# Two binder helices on a loop-rich face of an AbiEii/AbiGii-type toxin protein

## The surface presented by the target

The surface covered by the binder is built largely from loops. These supply prolines, small residues and exposed backbone, and they are flanked by a helix that carries both basic and acidic side chains. The target is a nucleotidyl transferase AbiEii/AbiGii toxin family protein from Bacteria, and the sequence used here may be one domain of it. The binder is a minibinder of 85 residues. Structures and outcomes alike are computed, not measured: the binding effects described below are plausible, but they remain predictions.

Target sequence: MRYRSAGAFRQALEERLRNQSLGTNQTLTRLRKMVAFDRFLARLAKQEPETWIIKGGFALQLRLGDRARTTKDIDVAVTESLTQEETTTRLREAASLDRRDWFEFEVGEPTEAATGAPARGLRFPIQCLLDGRSFEPFHVDVGFGDPILDTPEKITGPRILDFAGIVPATVRCYPLTTQIAEKLHAYTREYAGGPTSRARDLADIVLAASLTAFSGLKLRRAIEATFQARGTHPIPERMPEPPIRLSASYRKLARELDLPWPTVKEAGVAAADFLNPVLKNNTARKWDPAAWKWK

Starting binder sequence: MSEADLEEIRRMAANYLAQASYLLIALLESGSSDAGDFLRELSQIDLSDFSGDGEESLKALKRLAKIFRKYRKRYWKAEREAEDR

Folding the sequences together gives this model.
């Protein structure tokens, strides 16, 4: 830590984030959340390196960087059987850890959350303080009982705080196969969510498919496990055509993220080319994102 | 314990048992000797305990979860080592 006071650090940090928001397409709020999330997760990873597995939008944002949509909250899955009381206590203990970064976190009382996980989830309001003032509040949603068959992946966050001598957090994240499986489940659920959330799920699927190679076997297993655990509907035999009502929401998102699939129809075709071989349980071996095909 | 809580315990147990089949397949396909040990430990769970009262059901769930997590952790470790080669 290069700054001797919280006030000096906050002044330098706010100036750097403001300058970065002016020089890029990232909003100041997005940059503040990235910092707040990094410092909070550094505490979780230090205190309990195997308990908390990051999932959802922020786990995807860590993989996609600037290509990702902004996330407002952190979703985590717990690898242990914990009661609500045990979860609250351990989260508060980790959050109170001093990382020599001048940040302070206050973990509020949880409410029930619908996380999609088999057991009831918990939603914690988090106050993030710097120099005795609010910096960027957020929520942490904790899910229980999710099947995580594939090995969680370690991901190091962006180096936003190098100027202060702060190393970014390294966290354990849901495997990309499991994230795709959850997006597919949400996307194919009858009457689940509105056009905006379903357009996001479709975009997330094709963006994830653009990131890296996949084992077809591991992806199929993740889909089977997710649909079994959630239990709301069967695995589809093919990726459904996107409903026309998604078109406006998807087009807005595609422009904001500069997606290679500017229309919902193009995204639907790309998703179908990616998922249909796996949904038909064919001998898809390895996904090639550059060629957009299974080899 | 409420009727809703008991139903949740049973749903979680069913989920762990369903996931045990996927983990067993993964252990067998990797050639792991853990597959046999996993089945032996699972066979020690008396499924009739889930038909009991809430305390018996919760104890049975915790035992099932402990067995599943033990072998899932071994599988994760083996998968990381194979990918590093």
């Amino acid at each position: 830590m290069r700054y001797r006071s919280a006030g000096a650090f906050r002044q330098a940090l706010e100036e750097r984030l403001r300058n970065q928001s002016l020089g890029t397409n990232q909003t100041l709020t997005r940059l503040r959340k990235m910092v707040a999330f990094d410092r909070f997760l550094a505490r979780l990873a230090k205190q309990e390196p195997e308990t908390w597995i990051i999932k959802g939008g922020f786990a995807l944002q860590l993989r996609l960087g600037d290509r990702a949509r902004t996330t407002k909250d952190i979703d985590v899955a717990v690898t242990e059987s914990l009661t609500q009381e045990e979860t609250t206590t351990r989260l508060r203990e980790a959050a109170s850890l001093d990382r020599r970064d001048w940040f302070e976190f206050e973990v509020g009382e949880p409410t029930e959350a619908a996380t999609g996980a088999p057991a009831r989830g918990l939603r914690f309001p988090i106050q993030c303080l710097l120099d005795g003032r609010s910096f960027e509040p957020f929520h942490v949603d904790v899910g229980f009982g999710d099947p995580i068959l594939d090995t969680p992946e370690k991901i190091t966050g962006p180096r936003i705080l190098d100027f202060a001598g702060i190393v970014p957090a390294t966290v354990r994240c849901y495997p990309l196969t499991t994230q795709i499986a959850e997006k597919l489940h949400a996307y194919t659920r009858e009457y689940a969510g509105g056009p905006t959330s379903r357009a996001r799920d479709l975009a997330d699927i094709v963006l994830a498919a653009s990131l890296t190679a996949f084992s077809g076997l591991k992806l199929r297993r993740a889909i089977e496990a997710t649909f079994q655990a959630r239990g709301t509907h069967p695995i589809p035999e093919r990726m459904p055509e996107p409903p026309i009502r998604l078109s406006a929401s998807y087009r807005k998102l595609a422009r904001e993220l500069d997606l290679p699939w500017p229309t919902v129809k193009e995204a639907g075709v790309a998703a179908a080319d990616f998922l249909n071989p796996v949904l038909k349980n064919n001998t898809a071996r390895k996904w090639d994102p550059a060629a957009w095909k299974w080899k | 314990m409420s009727e809703a809580d008991l139903e949740e315990i049973r749903r979680m147990a069913a989920n762990y048992l369903a996931q045990a089949s996927y983990l067993l397949i993964a252990l067998l396909e990797s050639g792991s000797s853990d597959a046999g040990d996993f089945l032996r430990e699972l066979s020690q769970i008396d499924l009739s305990d889930f038909s009991g009262d809430g305390e018996e059901s919760l104890k049975a769930l915790k035992r099932l979860a402990k067995i599943f997590r033990k072998y899932r952790k071994r599988y994760w470790k083996a998968e990381r080592e194979a990918e590093d080669r």

On the target, the relevant loops contain E50, T79 to T83, G116 to R120 and F144 to P152. The neighbouring helix runs through K218, R221, E224, A225, Q228 and A229, while E86 lies in another helix and R172 in a strand. The starting binder has no confidently predicted pose on this surface, so its own contacts cannot be read at the outset. Each round below is compared with the parent sequence, meaning the best design reached so far.

## The end of helix 4 and the middle of helix 1

The first round makes the replacement E79Q, near the end of the binder's helix 4. Because the parent sequence lacks a trustworthy pose, no contact can be assigned to E79. The change removes a negative charge while keeping a side chain of similar size and polarity.

Should E79Q be made, recognition of the target is predicted to continue essentially unaltered. The parent sequence therefore stays as it is. Q79 has no reliable pose either, so the contacts offer no explanation for the result.

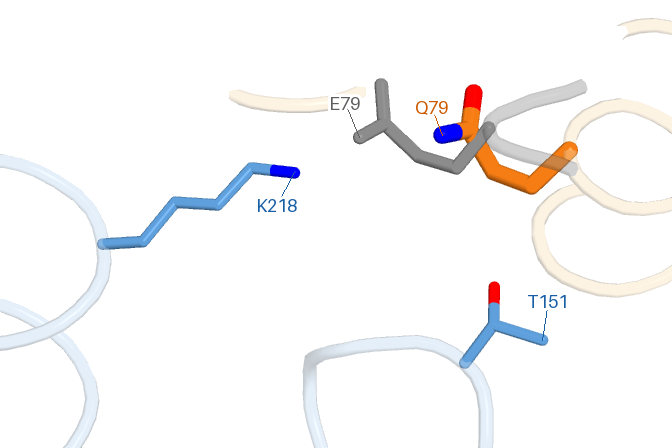
Close-up of E79Q, with the old side chain in gray, the new one in orange and target residues T151 and K218 in blue. Throughout, dashed lines are the polar contacts of just the one model drawn; the text follows the consensus of the predictions, so the two can differ.

The next round turns to helix 1 and the replacement Q19L. The contacts of Q19 are equally unknown, for the same reason. The change exchanges a polar side chain for an apolar one of comparable size.

The predicted effect of Q19L on binding, judged against the parent sequence, is an improvement, and L19 is carried forward. The design now has a readable pose, in which L19 rests against target residues P147, L149 and A225. These are apolar neighbours, so the likely reason is that leucine suits them better than an amide does.

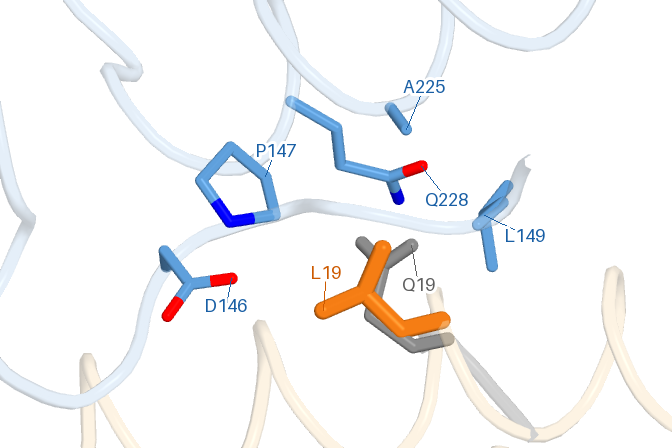
Close-up of Q19L beside target residues D146, P147, L149, A225 and Q228.

## Helix 4 along the 144 to 152 loop

With a pose available, the contacts of helix 4 can be described. The replacement R72Y concerns an arginine whose side chain hydrogen-bonds to the backbone of target residue I148. Tyrosine is also large and can form hydrogen bonds, but it is aromatic and carries no positive charge.

The model suggests that R72Y leaves affinity for the target far lower than before, and R72 is retained. The confident pose disappears, so no contacts can be given for Y72. Tyrosine probably cannot stand in for the long, charged arginine at this point on the loop.

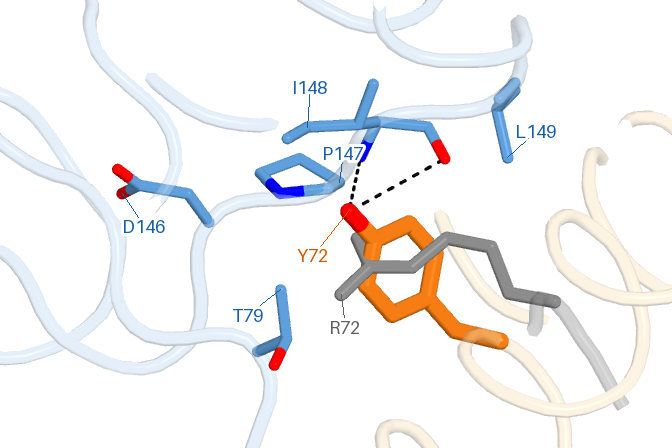
Close-up of R72Y with target residues T79, D146, P147, I148 and L149.

Four replacements on helix 4 are then made together: K62Q, K73Y, W76F and E79Q. In the parent sequence K62 has no steady contact with the target, and K73 only grazes E50. W76 is much more engaged. It lies against I53, T79, I148, D150, T151 and P152, and its side chain hydrogen-bonds to the backbone of L149 and D150. E79, now visible in the pose, contacts T151 and forms a salt bridge with K218.

In silico, the combination should lower affinity for the target by a large margin, and none of the four changes is kept. No dependable pose remains for any of the new side chains. The loss may reflect the missing indole of W76 or the missing charge of E79, but the round does not separate the four replacements.

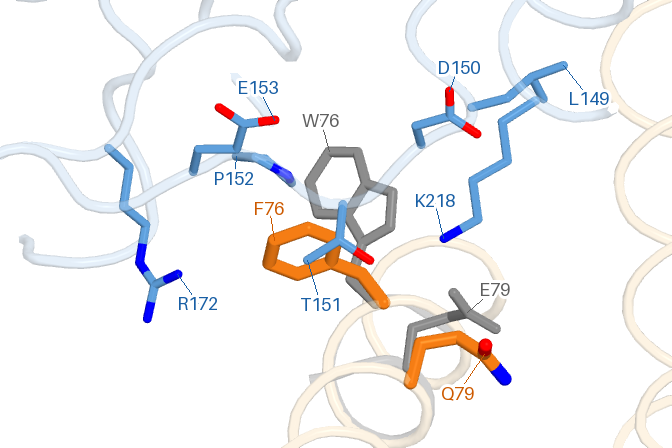
Close-up of W76F and E79Q, with the variant laid onto the earlier design's pose, near target residues L149, D150, T151, P152, E153, R172 and K218.

## Aromatic, basic and apolar positions around the loop

Back on helix 1, the replacement Y22F removes only a hydroxyl group. Y22 of the parent sequence sits against target residues L149 and E224, with no hydrogen bond to the target in this pose.

A note on Y22F: it is predicted to leave affinity for the target about as it is, and the parent sequence keeps its tyrosine. F22 retains the contacts with L149 and E224, although W76 elsewhere loses its contact with I53. The preserved aromatic ring is the probable reason for so small an effect.

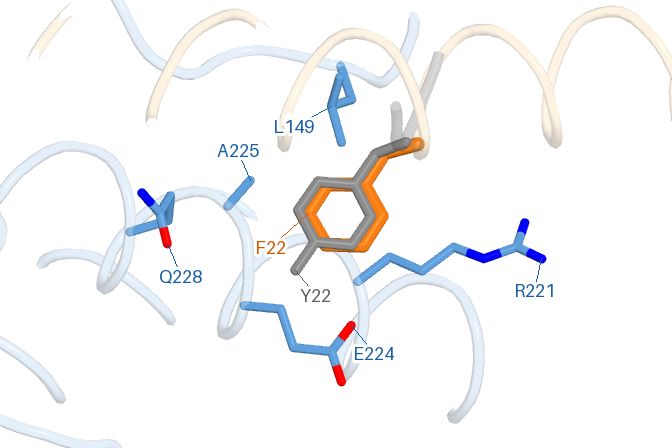
Close-up of Y22F with target residues L149, R221, E224, A225 and Q228.

W76 is next examined alone, through the replacement W76T. The tryptophan still covers I53, T79, I148, D150, T151 and P152 on the target, and still hydrogen-bonds to the backbone of L149 and D150. Threonine is polar and much smaller.

Should W76T be made, recognition of the target is expected to deteriorate, so W76 stays. The variant has no confident pose from which to read new contacts. A small side chain probably cannot cover the surface that the indole occupies.

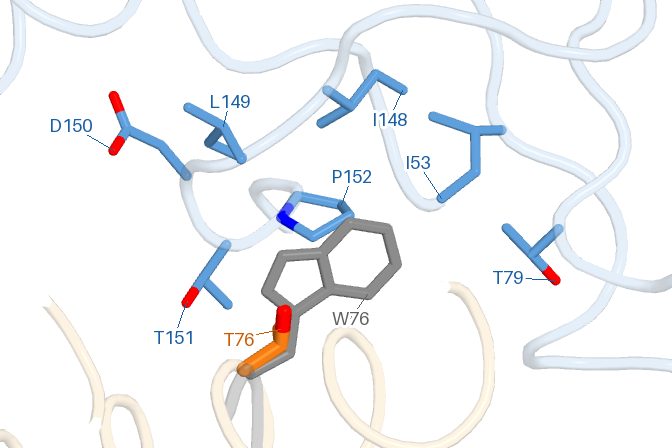
Close-up of W76T, with the variant laid onto the earlier design's pose, near target residues I53, T79, I148, L149, D150, T151 and P152.

The replacement R69N lies two turns earlier on the same helix. R69 hydrogen-bonds to target residue S81 and also packs against it. Asparagine remains polar but is considerably shorter and uncharged.

The predicted effect of R69N on binding, relative to the parent sequence, is a reduction, and R69 is retained. The pose is no longer confident, which leaves the contacts of N69 undefined. The shorter reach of asparagine is a reasonable explanation.

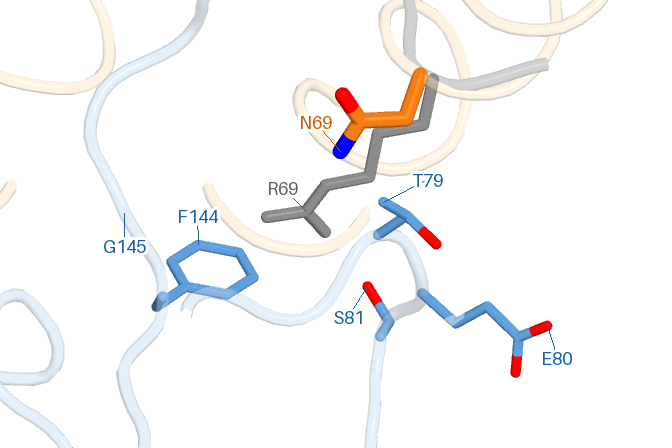
Close-up of R69N with target residues T79, E80, S81, F144 and G145.

Position 19 then returns with the replacement L19E. L19 touches P147, L149 and A225 of the target, and the change places a negative charge among them.

The model suggests that L19E leaves affinity for the target far lower than before, and the leucine remains. The confident pose is lost. An acidic side chain is likely to be poorly accommodated by these apolar neighbours, in keeping with the earlier preference for leucine over glutamine.

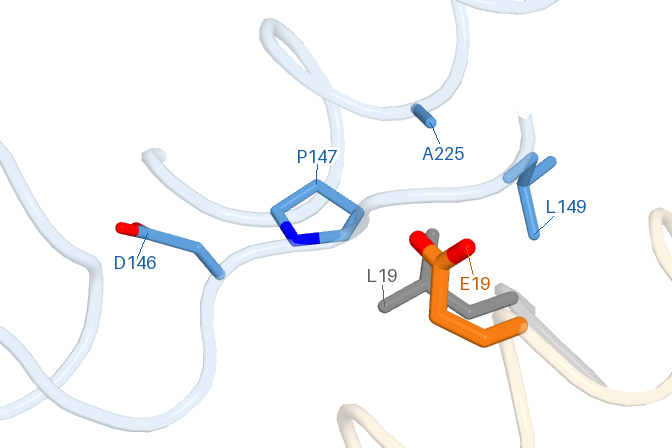
Close-up of L19E beside target residues D146, P147, L149 and A225.

## The E50 and S81 side of helix 4

The replacement K73L exchanges a basic side chain for an apolar one. K73 makes only marginal contact with target residue E50, even though their charges are opposite.

In silico, K73L should raise affinity for the target, and L73 enters the parent sequence. The leucine packs against E50, while A18 loses its contact with Q228 and W76 loses the one with I53. Closer packing may favour leucine, but the contacts do not fully explain why it should surpass lysine beside an acid.

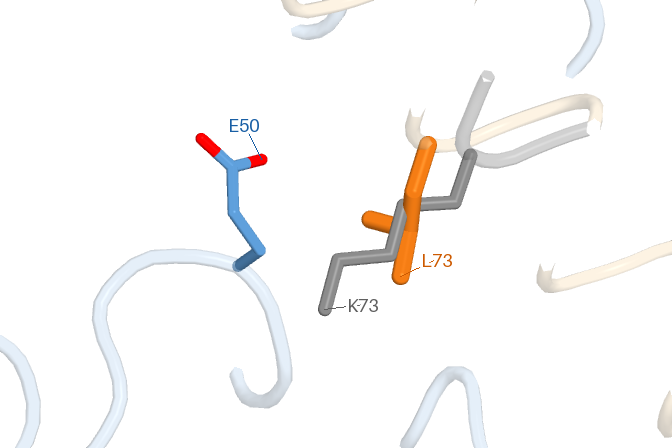
Close-up of K73L beside target residue E50.

Four replacements follow together: M12R and I25E on helix 1, and F68M and R69Q on helix 4. M12 has no steady contact with the target, and I25 packs against R221. F68 makes slight contact with I148, as R69 now does with T79, E80 and S81.

A note on this set: it is predicted to improve affinity for the target, and all four changes are carried forward. R12 contacts A119 and F144, E25 forms a salt bridge with R221, and Q69 packs against T79, whereas M68 has no steady contact. Elsewhere, A18 regains Q228, K62 gains a salt bridge with E86, and A65 touches S81. Y22 loses a hydrogen bond to E224, and R72 loses a salt bridge with D146. The opposite charges of E25 and R221 offer a plausible benefit, but the gain belongs to the set and cannot be divided.

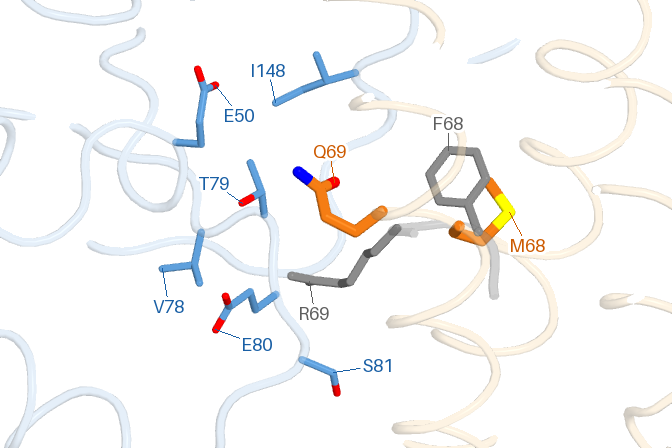
Close-up of R69Q and F68M with target residues E50, V78, T79, E80, S81 and I148.

Position 69 is then tested alone by the replacement Q69S. Q69 packs against T79 of the target, and serine is polar but shorter.

Should Q69S be made, recognition of the target is predicted to deteriorate, so Q69 is kept. S69 only skims T79 and E80. K62 loses its salt bridge with E86, W76 exchanges contact with D150 for contact with T79, and R80 moves from T151 to R172. The shorter side chain is the simplest likely cause, consistent with the result for asparagine here.

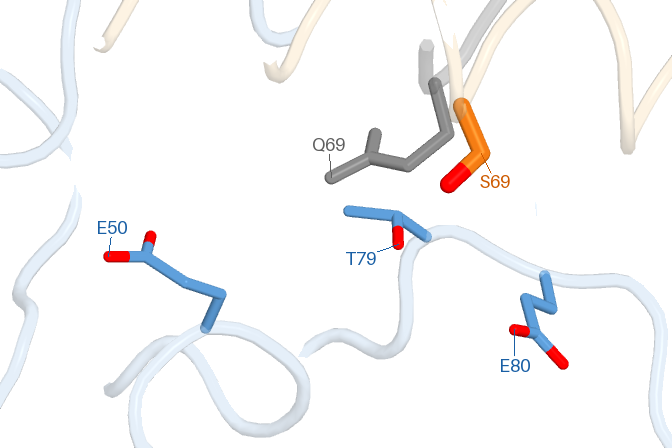
Close-up of Q69S with target residues E50, T79 and E80.

## W76 and the helix 1 positions around it

The replacement W76R puts a long, charged side chain where the tryptophan stands. In the current pose W76 contacts I148, D150, T151 and P152, and hydrogen-bonds to the backbone of L149 and D150.

The predicted effect of W76R on binding, judged against the parent sequence, is a large reduction, and the tryptophan stays. No confident pose remains to show where R76 would lie. Arginine has length but no aromatic surface, which probably makes it a poor substitute.

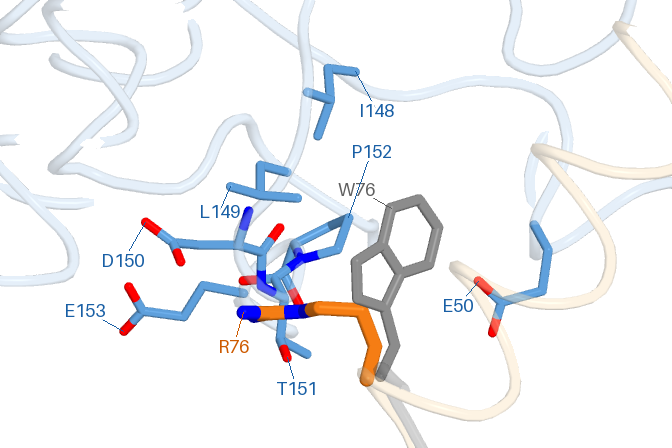
Close-up of W76R, with the variant laid onto the earlier design's pose, near target residues E50, I148, L149, D150, T151, P152 and E153.

A further set combines Y22H, E25N, A65Q and W76Y. Y22 touches L149, E224 and A225 and hydrogen-bonds to Q228. E25 forms its salt bridge with R221, A65 packs against S81, and W76 keeps the contacts just described.

The model suggests that this set leaves affinity for the target far lower than before, and none of it is adopted. All four new side chains lack a reliable pose. The lost charge of E25 and the smaller ring at position 76 are both possible contributors, but the round isolates neither.

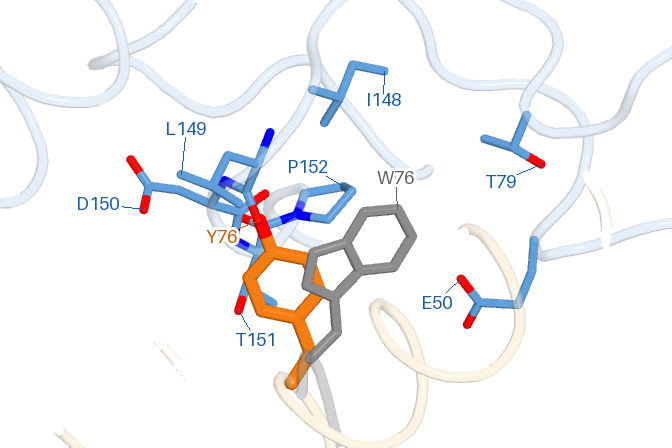
Close-up of W76Y, with the variant laid onto the earlier design's pose, near target residues E50, T79, I148, L149, D150, T151 and P152.

## Helix 1 beside L149 and A229

The replacement A26L enlarges a small apolar side chain on helix 1. A26 barely reaches target residue R221.

In silico, A26L should raise affinity for the target, and L26 joins the parent sequence. L26 packs against L149, a contact between two apolar side chains that probably accounts for some of the gain. Elsewhere, D5 forms a salt bridge with R120, I9 meets P118, and R11 hydrogen-bonds to the backbone of A229. Contacts of Y22 with A225, A65 with S81 and W76 with D150 are lost.

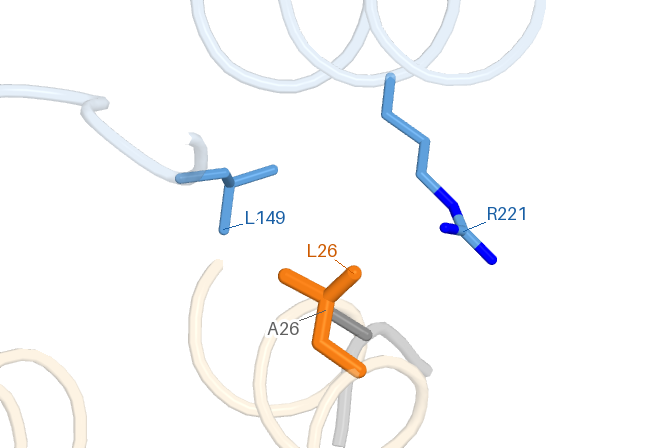
Close-up of A26L with target residues L149 and R221.

The replacement N15Q lengthens a side chain while preserving its amide. N15 packs against target residue A229 and hydrogen-bonds to its backbone.

A note on N15Q: it is predicted to weaken affinity for the target severely, and N15 is retained. Yet Q15 shows the same two contacts. Y22 exchanges its hydrogen bond to E224 for one to Q228, and R72 gains one to the backbone of D146, while R11 loses its bond to the backbone of A229 and K62 its contact with S81. The extra length may disturb the fit, but these contacts do not explain so large a loss.

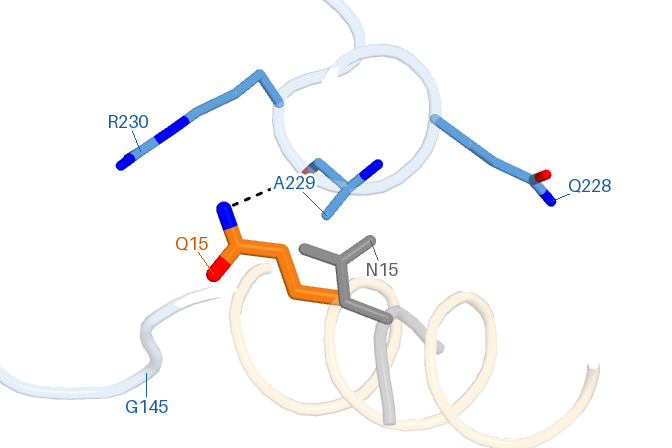
Close-up of N15Q with target residues G145, Q228, A229 and R230.

The best design overall is thus the one reached with A26L. It differs from the starting sequence by M12R, Q19L, I25E, A26L, F68M, R69Q and K73L, and it is predicted to bind far better than that sequence, now with a confident pose.

Final binder sequence: MSEADLEEIRRRAANYLALASYLLELLLESGSSDAGDFLRELSQIDLSDFSGDGEESLKALKRLAKIMQKYRLRYWKAEREAEDR

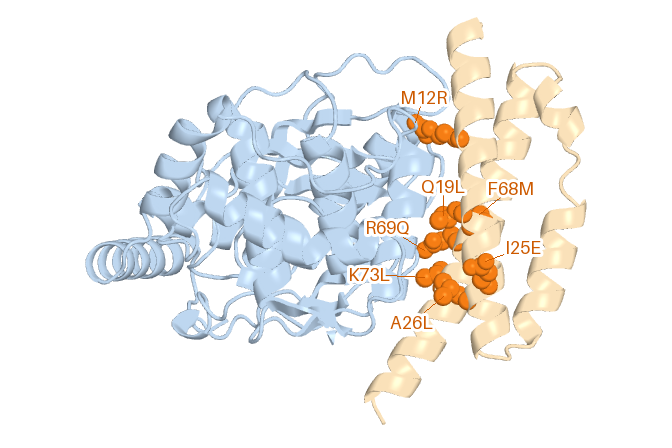
The whole final complex, with the target in pale blue, the binder in pale orange and the side chains that differ from the start as orange spheres.

## What this target wants from a binder

The predictions favor an apolar centre on helix 1. Leucine at position 19 meets P147 and L149, where glutamine is less favorable and glutamate far worse. Leucine at 26 adds contact with L149. At 22, an aromatic ring appears sufficient, since phenylalanine matches tyrosine in the one direct comparison, although that comparison predates the hydrogen bond to E224 in the final pose. Asparagine at 15 is best left alone, even though the reason is unclear.

On helix 4, W76 is the clearest requirement: threonine and arginine are both unfavorable when tried alone, and phenylalanine and tyrosine appear only in sets that fail. R72 should remain a long basic side chain, as it reaches D146 and the backbone of I148. Position 69 favors a polar side chain longer than asparagine or serine, and position 73 favors leucine over lysine.

Charge should be matched to the target's own. In the final pose E25 and E29 face R221, D5 faces R120, and E79 faces K218. The benefit of E25 rests on a combined round, and that of E79 is unsettled, because its neutral replacement was tried alone only before a pose existed. R80 pairs with E50 but lies close to R172, a like charge that remains untested. What the predictions most consistently disfavor is a charge in the apolar centre, or a short side chain where helix 4 must reach the loops.